# Mutations in a minibinder against a DUF2251 domain-containing protein

The target was a DUF2251 domain-containing protein from Streptosporangiaceae.

Target sequence: MIVRCVQITGPDGEPIDAYPGVHVGGQYVVLEVYSDAEVYYVRIIGDDDESPGTLWDPSMFETVDPRIPTCWTMTLEDGMLRAAPSSWHRVGFWNDYFDRAPQAVADFEEGKAATLAESTCL

Starting binder sequence: GLGKKSREYWLKEFKKTVDWLKEKYPKYAKKLIELLEEIDSDGLEKASEEEINKIINFLKEHLLYLGNSFKFRSALRHGLTAKELLEVARQ

Folding the sequences together gives this model.
């Protein structure tokens, strides 16, 4: 899935052209879609090209490539939706990643690479 | 506790946010620095939940993406300090 940034709301509530890691007109590969009762985010690798990417409000974007990567799964549980590479769904995955557990880092990079490979086949 | 690489990651993300604020919204950068100075002045090694809420709520109120990061909040809870945040904010 590839999205284009179409709007950014600045700290004063006004439209702005850029924020650290994302700019209006920029195109980004989506690595994860997450939603629950409180939040709704997409994870993208931003303009700095750094793992694990950052979470952004989906209202900032429009879809330019709607294809869902084959390496993704979708989980519904207790009102939570996650669409992401399969290994990222396990309980505590992101805690392990930020603690730099070797398996979590490897699983992240594998899912990222698979997602990018399906998104960059031009 | 918070590992060295995780600490470095969050300090880098925080510095990006503050540097952008300094350039584009210097009033909000000043207010954020003043908030961190107030928290650091307590002399506590670890921010209380109330102090963490103040940081997160400031970031959320100004639509700064770190305010929505569960893992940034967790880093503050696990030992990322106001002193360290100030050190990178003042660079």
């Amino acid at each position: 899935m590839i999205v284009r940034c179409v709007q950014i709301t600045g700290p004063d509530g006004e439209p702005i052209d850029a924020y650290p890691g994302v700019h209006v007109g920029g195109q980004y590969v989506v690595l994860e879609v997450y939603s629950d009762a409180e939040v709704y985010y997409v994870r993208i690798i931003g303009d700095d090209d750094e793992s694990p990417g950052t979470l952004w409000d989906p209202s900032m974007f429009e879809t330019v490539d709607p294809r869902i990567p084959t390496c993704w799964t979708m989980t519904l549980e207790d009102g939570m939706l996650r669409a992401a590479p399969s290994s990222w769904h396990r309980v505590g995955f992101w805690n392990d990643y930020f603690d730099r557990a070797p398996q979590a880092v490897a699983d992240f990079e594998e899912g990222k690479a698979a997602t990018l490979a399906e998104s960059t086949c031009l | 506790g918070l590992g060295k690489k995780s600490r470095e990651y969050w300090l880098k993300e925080f510095k990006k946010t503050v540097d952008w604020l300094k350039e584009k919204y210097p009033k909000y950068a000043k207010k954020l620095i003043e908030l961190l100075e107030e928290i650091d002045s307590d002399g506590l090694e670890k921010a209380s939940e109330e102090e963490i809420n103040k940081i997160i709520n400031f970031l959320k109120e100004h639509l700064l993406y770190l305010g929505n990061s569960f893992k940034f909040r967790s880093a503050l809870r696990h030992g990322l300090t106001a002193k360290e945040l100030l050190e990178v904010a003042r660079q």

No experimental measurements were made, so every structure and binding effect described here is a computational prediction.

## W10F and W20L

Engineered into the starting binder, which served as the first template, the W10F and W20L mutations greatly loosened predicted binding. In the binder's first helix, Trp10 had rested against target Phe98, while Trp20 had covered target Pro11, Ile16, Tyr19 and Pro20. The mutant could not be placed reliably on the target. Both replacements were hydrophobic but smaller, suggesting that at least one site needed the broad surface of tryptophan. The template was kept.

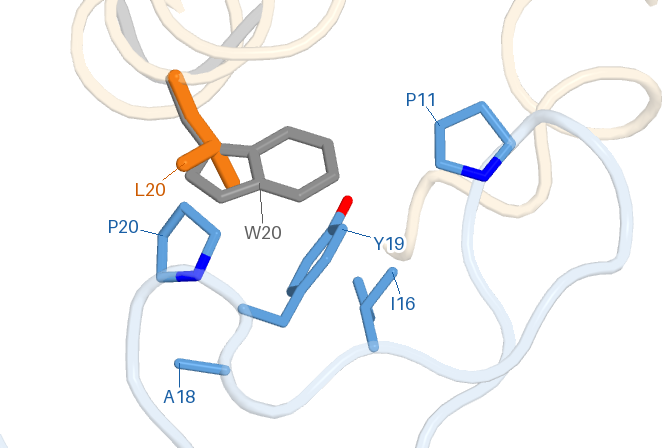
W20L overlaid on the template's pose near target Pro11, Ile16, Tyr19 and Pro20, with the old side chain gray, the new one orange and target residues blue. These views use one predicted model apiece and draw its polar contacts as dashes; a bond that most other predictions lack is treated as absent in the text.

## L63H

When L63H was introduced into the binder, predicted binding improved greatly. Leu63, in a binder loop, had contacted target Thr9, whereas histidine reached Gly10 as well. Elsewhere, binder His62 gained a hydrogen bond to the backbone of target Pro11, and binder Phe70 met target Val39. A flat, polar ring probably suited this threonine and glycine stretch better than a branched hydrocarbon did. This mutant became the template.

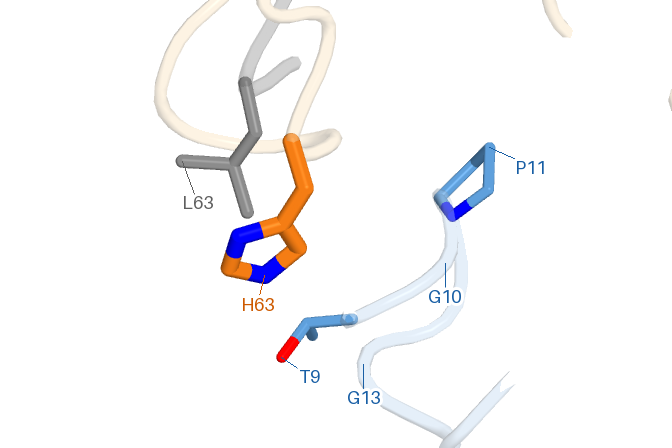
L63H beside target Thr9, Gly10, Pro11 and Gly13.

## Y25M and N68I

With Y25M and N68I on the binder, computed affinity decreased sharply relative to the template. Both positions lay in loops, where Tyr25 had leaned on target Pro11 and Asn68 on target Leu55. No dependable complex emerged for the mutant. Aromatic rings stack well against proline, so losing the tyrosine was a plausible cause, although its effect could not be separated from losing the asparagine's amide. Neither mutation was retained.

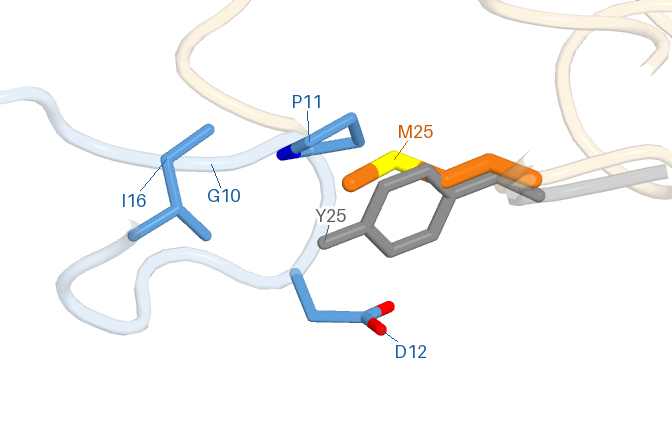
Y25M overlaid on the template's pose near target Gly10, Pro11, Asp12 and Ile16.

## K5A and Y65W

The predicted effect of K5A with Y65W was much stronger binding. In the first helix, Lys5 had lain against target Phe98 and Arg100, and alanine instead touched Asp99 and Arg100. At binder loop position 65, tryptophan preserved the backbone hydrogen bond to target Tyr19 and the packing against Tyr19, Trp56 and Met60, and added Asp57. Binder Tyr9 and Trp10 also settled against target Gly53, with Tyr9 hydrogen-bonding to its backbone.

Removing a positive charge beside the target's arginine may have helped, as may the larger ring, but neither mutation was tested alone. Both entered the template.

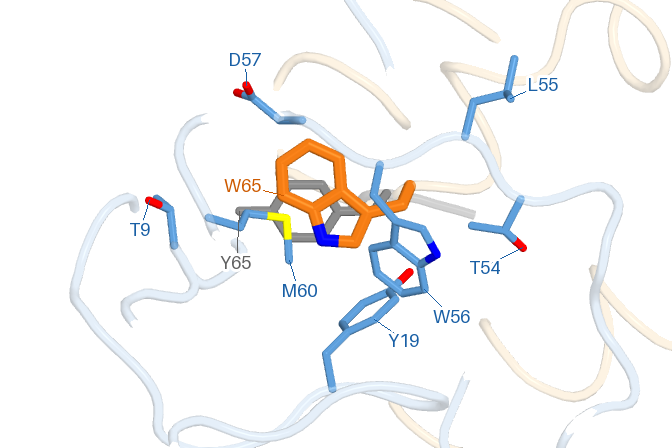
Y65W among target Tyr19, Trp56, Asp57 and Met60.

## S6R and H63M

Within the binder, the S6R and H63M changes greatly decreased predicted affinity. Ser6, in the first helix, had hydrogen-bonded to the backbone of target Phe98 and to both the backbone and side chain of Asp99. Arginine still touched Phe98 but exchanged this network for a salt bridge to Asp99. Binder Met63 kept the contact with target Gly10 and lost Thr9. The new charge pair apparently could not make up for the close fit lost at these sites, and the template stood.

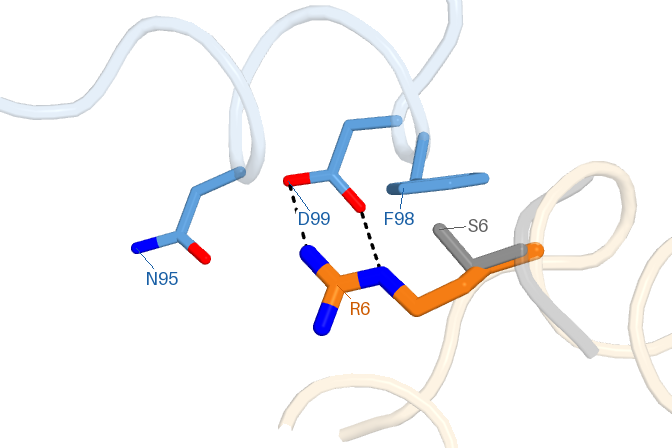
S6R near target Asn95, Phe98 and Asp99.

## W20R and H62V

Built into the template, the W20R and H62V mutations severely loosened modelled binding. Trp20 had spanned the target's patch of Pro11, Ile16, Tyr19 and Pro20, and His62, in the third helix, had pressed against Pro11 and bonded to its backbone. The mutant had no trustworthy bound arrangement. Arginine would have brought charge to a largely nonpolar surface, and a valine side chain cannot form hydrogen bonds, so either could have contributed. Both were discarded.

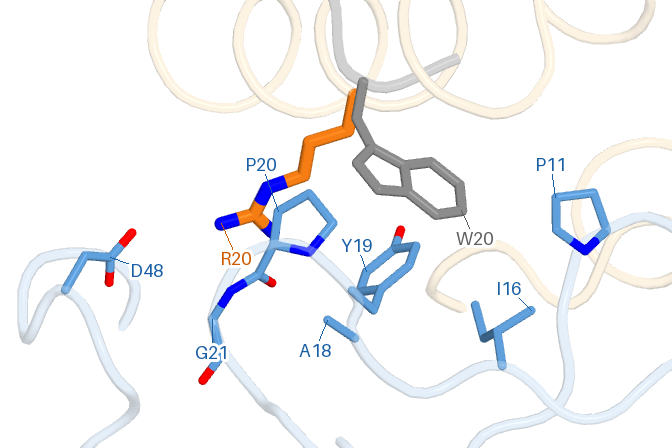
W20R overlaid on the template's pose near target Pro11, Ile16, Tyr19, Pro20 and Asp48.

## H62K and W65G

For the mutant carrying H62K and W65G, predicted affinity fell far below that of the template. Binder Lys62 stayed against target Pro11 but lacked the histidine's hydrogen bond. Binder Gly65 retained the backbone bond to target Tyr19 while giving up all the packing against Tyr19, Trp56, Asp57 and Met60. Removing that ring, and perhaps making the loop more flexible, probably accounted for part of the loss. The template was unchanged.

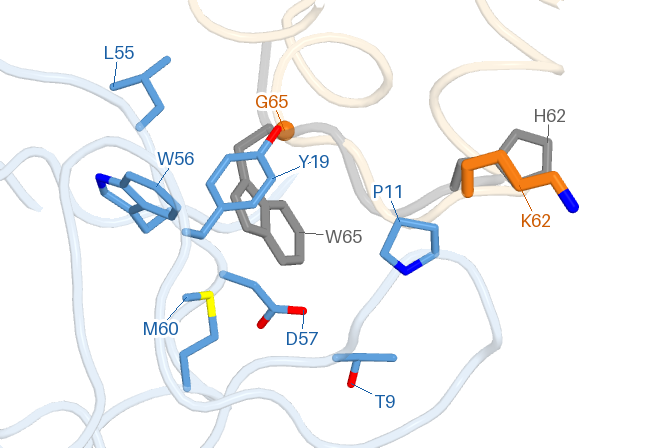
W65G and H62K with target Pro11, Tyr19, Trp56, Asp57 and Met60.

## S6L and S69F

The expected effect of S6L with S69F was weaker binding. Binder Leu6 touched target Phe98 but made none of the serine's hydrogen bonds. In the binder loop, Ser69 had bonded to the backbone of target Gly53, whereas phenylalanine found no lasting partner. At both sites a small polar residue seemed better matched to the target's backbone than a bulky hydrophobic one. The mutant was set aside.

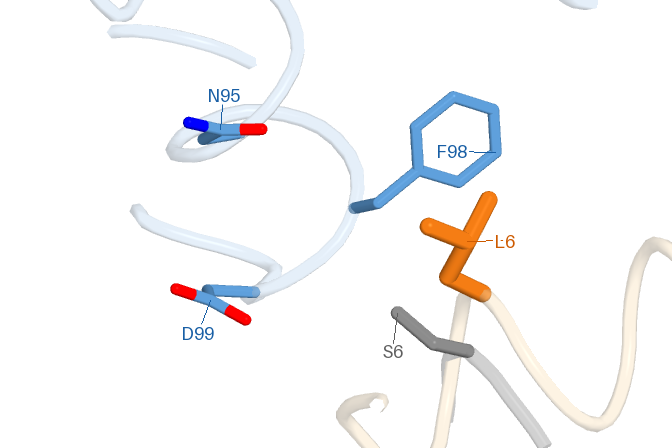
S6L near target Asn95, Phe98 and Asp99.

## H78R

Within the binder's fourth helix, the H78R change decreased computed affinity. His78 had made no consistent contact, and arginine gained a hydrogen bond to target Asn95. However, binder Tyr9 and Trp10 lost their packing against target Gly53, and binder Glu13 approached the like charges of target Asp48 and Glu50, even as binder Lys16 paired with Glu50. These indirect shifts may have outweighed the new bond, since the local contacts did not explain the result. His78 was kept.

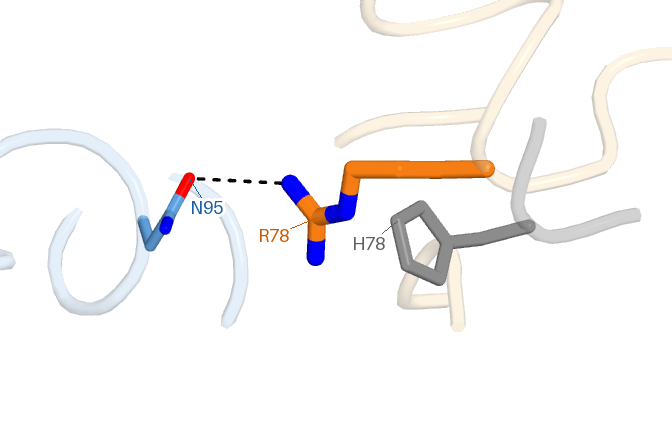
H78R beside target Asn95.

## S6M and K60M

Engineered into the template, the S6M and K60M mutations greatly loosened predicted binding. Binder Met6 preserved the packing and the backbone-to-backbone bond with target Phe98, but lost the serine's other hydrogen bonds to Phe98 and Asp99. In the third helix, Lys60 had only grazed target Tyr41, and methionine made no stable contact. The missing serine hydroxyl was the more obvious explanation, though a cost at position 60 could not be excluded. Neither mutation was carried forward.

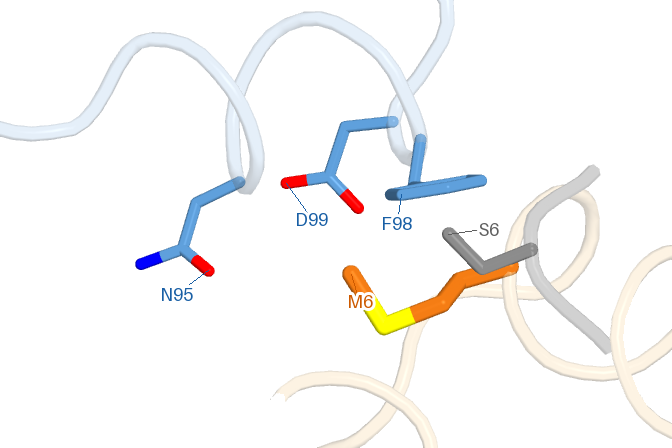
S6M near target Asn95, Phe98 and Asp99.

## G3P

When G3P was introduced into the binder, modelled binding weakened. Gly3, in the loop before the first helix, had brushed target Asp99, and proline made fuller contact with it. Meanwhile, binder Ala5, Tyr9 and Asn68 lost packing against target Asp99, Gly53 and Tyr41, respectively. Proline's rigid backbone may have disturbed how the adjoining helix sat. Glycine remained in the template.

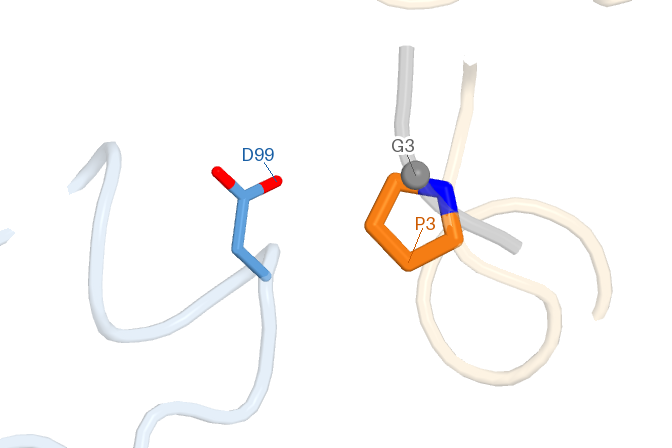
G3P beside target Asp99.

## A5W and Y25D

With A5W and Y25D on the binder, predicted affinity dropped steeply relative to the template. Ala5 had fitted against target Asp99 and Arg100, and Tyr25 against target Pro11. The mutant's position on the target was too uncertain to assign contacts. Tryptophan may have crowded the first site, while aspartate offered the proline a charge in place of an aromatic face. The pair was dropped.

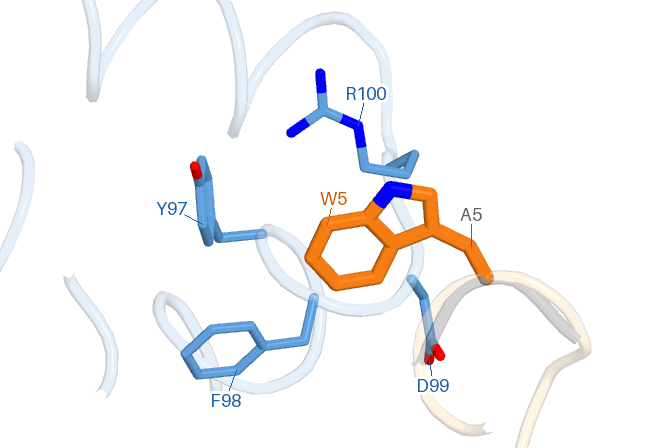
A5W overlaid on the template's pose near target Tyr97, Phe98, Asp99 and Arg100.

## Y25H

The computed effect of Y25H was much weaker binding. Unlike tyrosine, histidine did not stay in contact with target Pro11, and binder Tyr9 also lost its packing and hydrogen bond at target Gly53. This single mutation isolated position 25 and suggested that a smaller, more polar ring could not substitute there. It also made the loss of Tyr25 a credible contributor in the earlier paired mutants. The template kept its tyrosine.

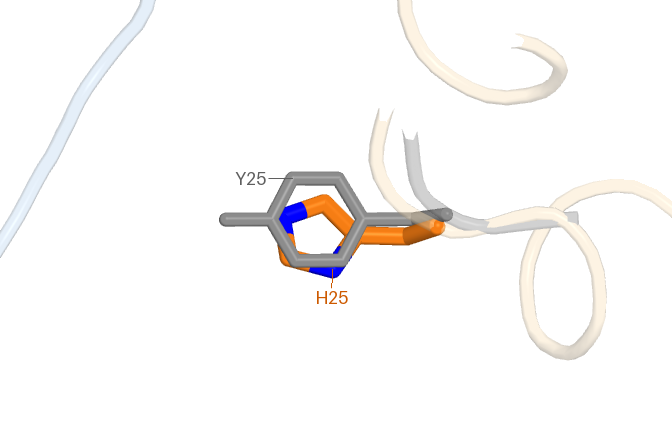
Y25H with the template overlaid on the mutant's pose, where no target residue was close enough to draw.

## W65Y and K71T

Within the binder, the W65Y and K71T changes increased predicted affinity. The restored Tyr65 made the same contacts as tryptophan, including that with target Asp57. In the fourth helix, Lys71 had touched target Trp94, Asn95 and Phe98 and hydrogen-bonded to Asn95, whereas threonine kept only the packing against Asn95 and Phe98. New hydrogen bonds joined binder Lys60 to target Tyr41 and binder Asn68 to target Asp57.

The smaller side chains may have let their neighbours settle more favorably, but the gain could not be assigned to either one. Tryptophan was evidently not required at position 65. This mutant became the template.

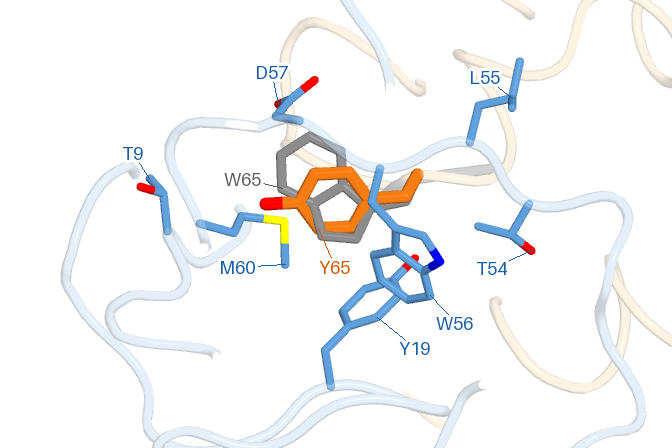
W65Y among target Tyr19, Trp56, Asp57 and Met60.

## E13K and S69Y

Placed in the template, the E13K and S69Y mutations greatly loosened modelled binding. Glu13, in the first helix, had contacted and hydrogen-bonded to target Ser51, but lysine merely skimmed Thr54. Binder Tyr69 lost the serine's bond to the backbone of target Gly53 and found no steady replacement. As with phenylalanine earlier, a large ring appeared ill suited to position 69, although each came with a second mutation. The mutant was not adopted.

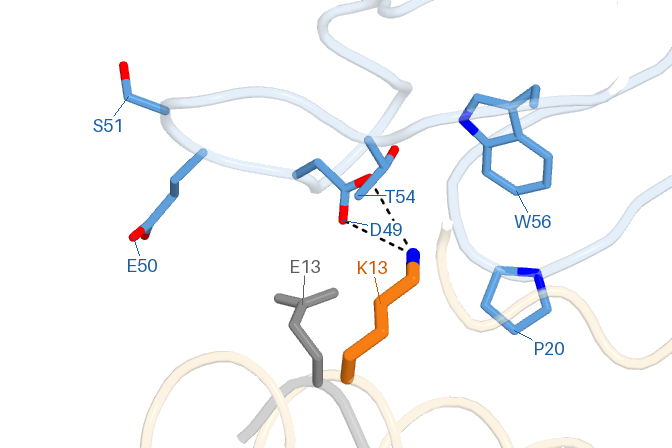
E13K near target Glu50, Ser51, Thr54 and Trp56.

## T71E

When T71E was introduced into the binder, predicted binding stayed about the same. Glutamate kept the contact with target Phe98, exchanged Asn95 for Trp94 and formed a salt bridge with target Arg43. Elsewhere, binder Tyr9 and Glu13 lost packing against target Pro52 and Ser51, respectively. The gains and losses may have cancelled, and Thr71 stayed in the template.

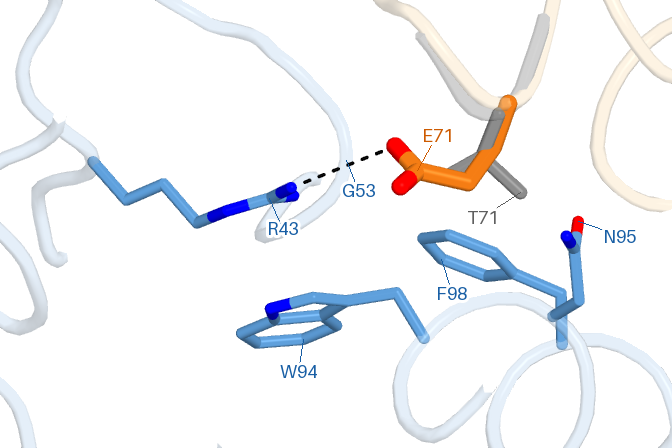
T71E among target Arg43, Trp94, Asn95 and Phe98.

## Y9S and W20V

For the mutant carrying Y9S and W20V, computed affinity decreased greatly relative to the template. Tyr9, in the first helix, had covered target Pro52, Gly53 and Phe98 and bonded to the Gly53 backbone, whereas serine scarcely reached Phe98. Of the target patch beneath binder Trp20, valine retained only Pro20. The binder shifted, and its Lys27 and Tyr28 made new polar contacts with target Asp12. These apparently could not replace the packing of the large rings, and the template was retained.

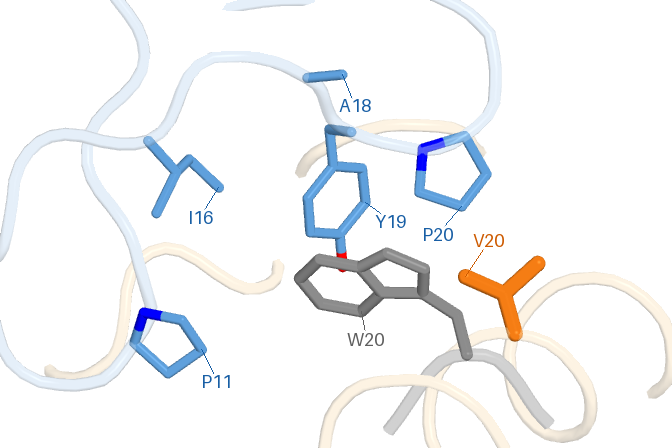
W20V near target Pro11, Ile16, Tyr19 and Pro20.

## L64E and S74F

The predicted effect of L64E with S74F was far weaker binding. Leu64, in the binder loop, had only lightly touched target Pro11 and Tyr19, and Ser74, in the fourth helix, had just reached target Asn95. No reliable complex was obtained, and those slight contacts did not explain so large a loss. A charge beside the nonpolar patch or crowding by phenylalanine were possible causes. Neither mutation was kept.

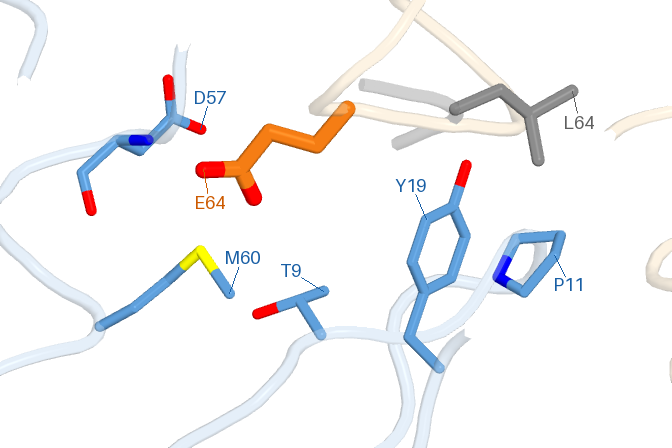
L64E overlaid on the template's pose near target Thr9, Pro11, Tyr19 and Met60.

## The resulting binder: K5A, L63H and K71T

The best design overall carried K5A, L63H and K71T, with position 65 returned to tyrosine. It was predicted to bind far more strongly than the starting binder, through a confidently modelled interface.

Final binder sequence: GLGKASREYWLKEFKKTVDWLKEKYPKYAKKLIELLEEIDSDGLEKASEEEINKIINFLKEHHLYLGNSFTFRSALRHGLTAKELLEVARQ

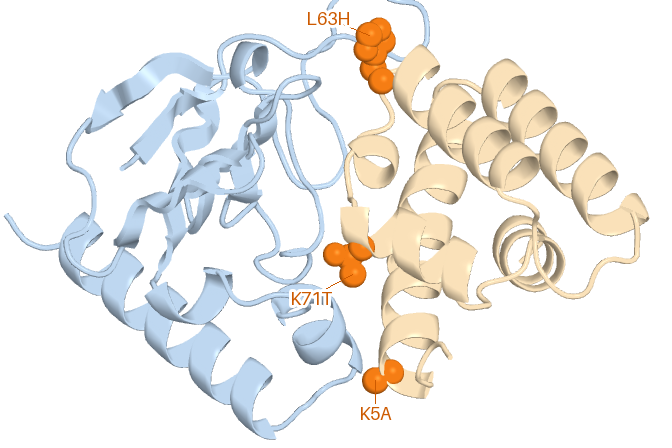
The whole final complex, with the target pale blue, the binder pale orange and side chains that differ from the start shown as orange spheres.

## What the predictions favored

The predictions favored aromatic binder residues over the target's prolines and nonpolar patches. Trp20 covered target Pro11, Ile16, Tyr19 and Pro20, with Tyr25 also against Pro11. Tyr9 and Trp10 lay on target Gly53 and Phe98, and either tyrosine or tryptophan at position 65 covered target Tyr19, Trp56 and Met60. Among these, only Tyr25 was mutated alone, and even histidine served poorly there.

Along the target's backbone, the models preferred polar side chains that fitted closely. The clearest case was binder His63 against target Thr9 and Gly10. Paired mutations also supported keeping binder His62 beside target Pro11, Ser6 beside target Phe98 and Asp99, and Ser69 beside target Gly53. The best binder had alanine at position 5, next to target Arg100, while its position 71 accepted threonine and glutamate about equally.

The predictions argued against replacing the aromatic anchors with small or charged residues, substituting bulky residues for Ser6 or Ser69, and putting proline at position 3 or arginine at position 78. An added salt bridge or hydrogen bond did not ensure better predicted binding when established contacts were lost along with it.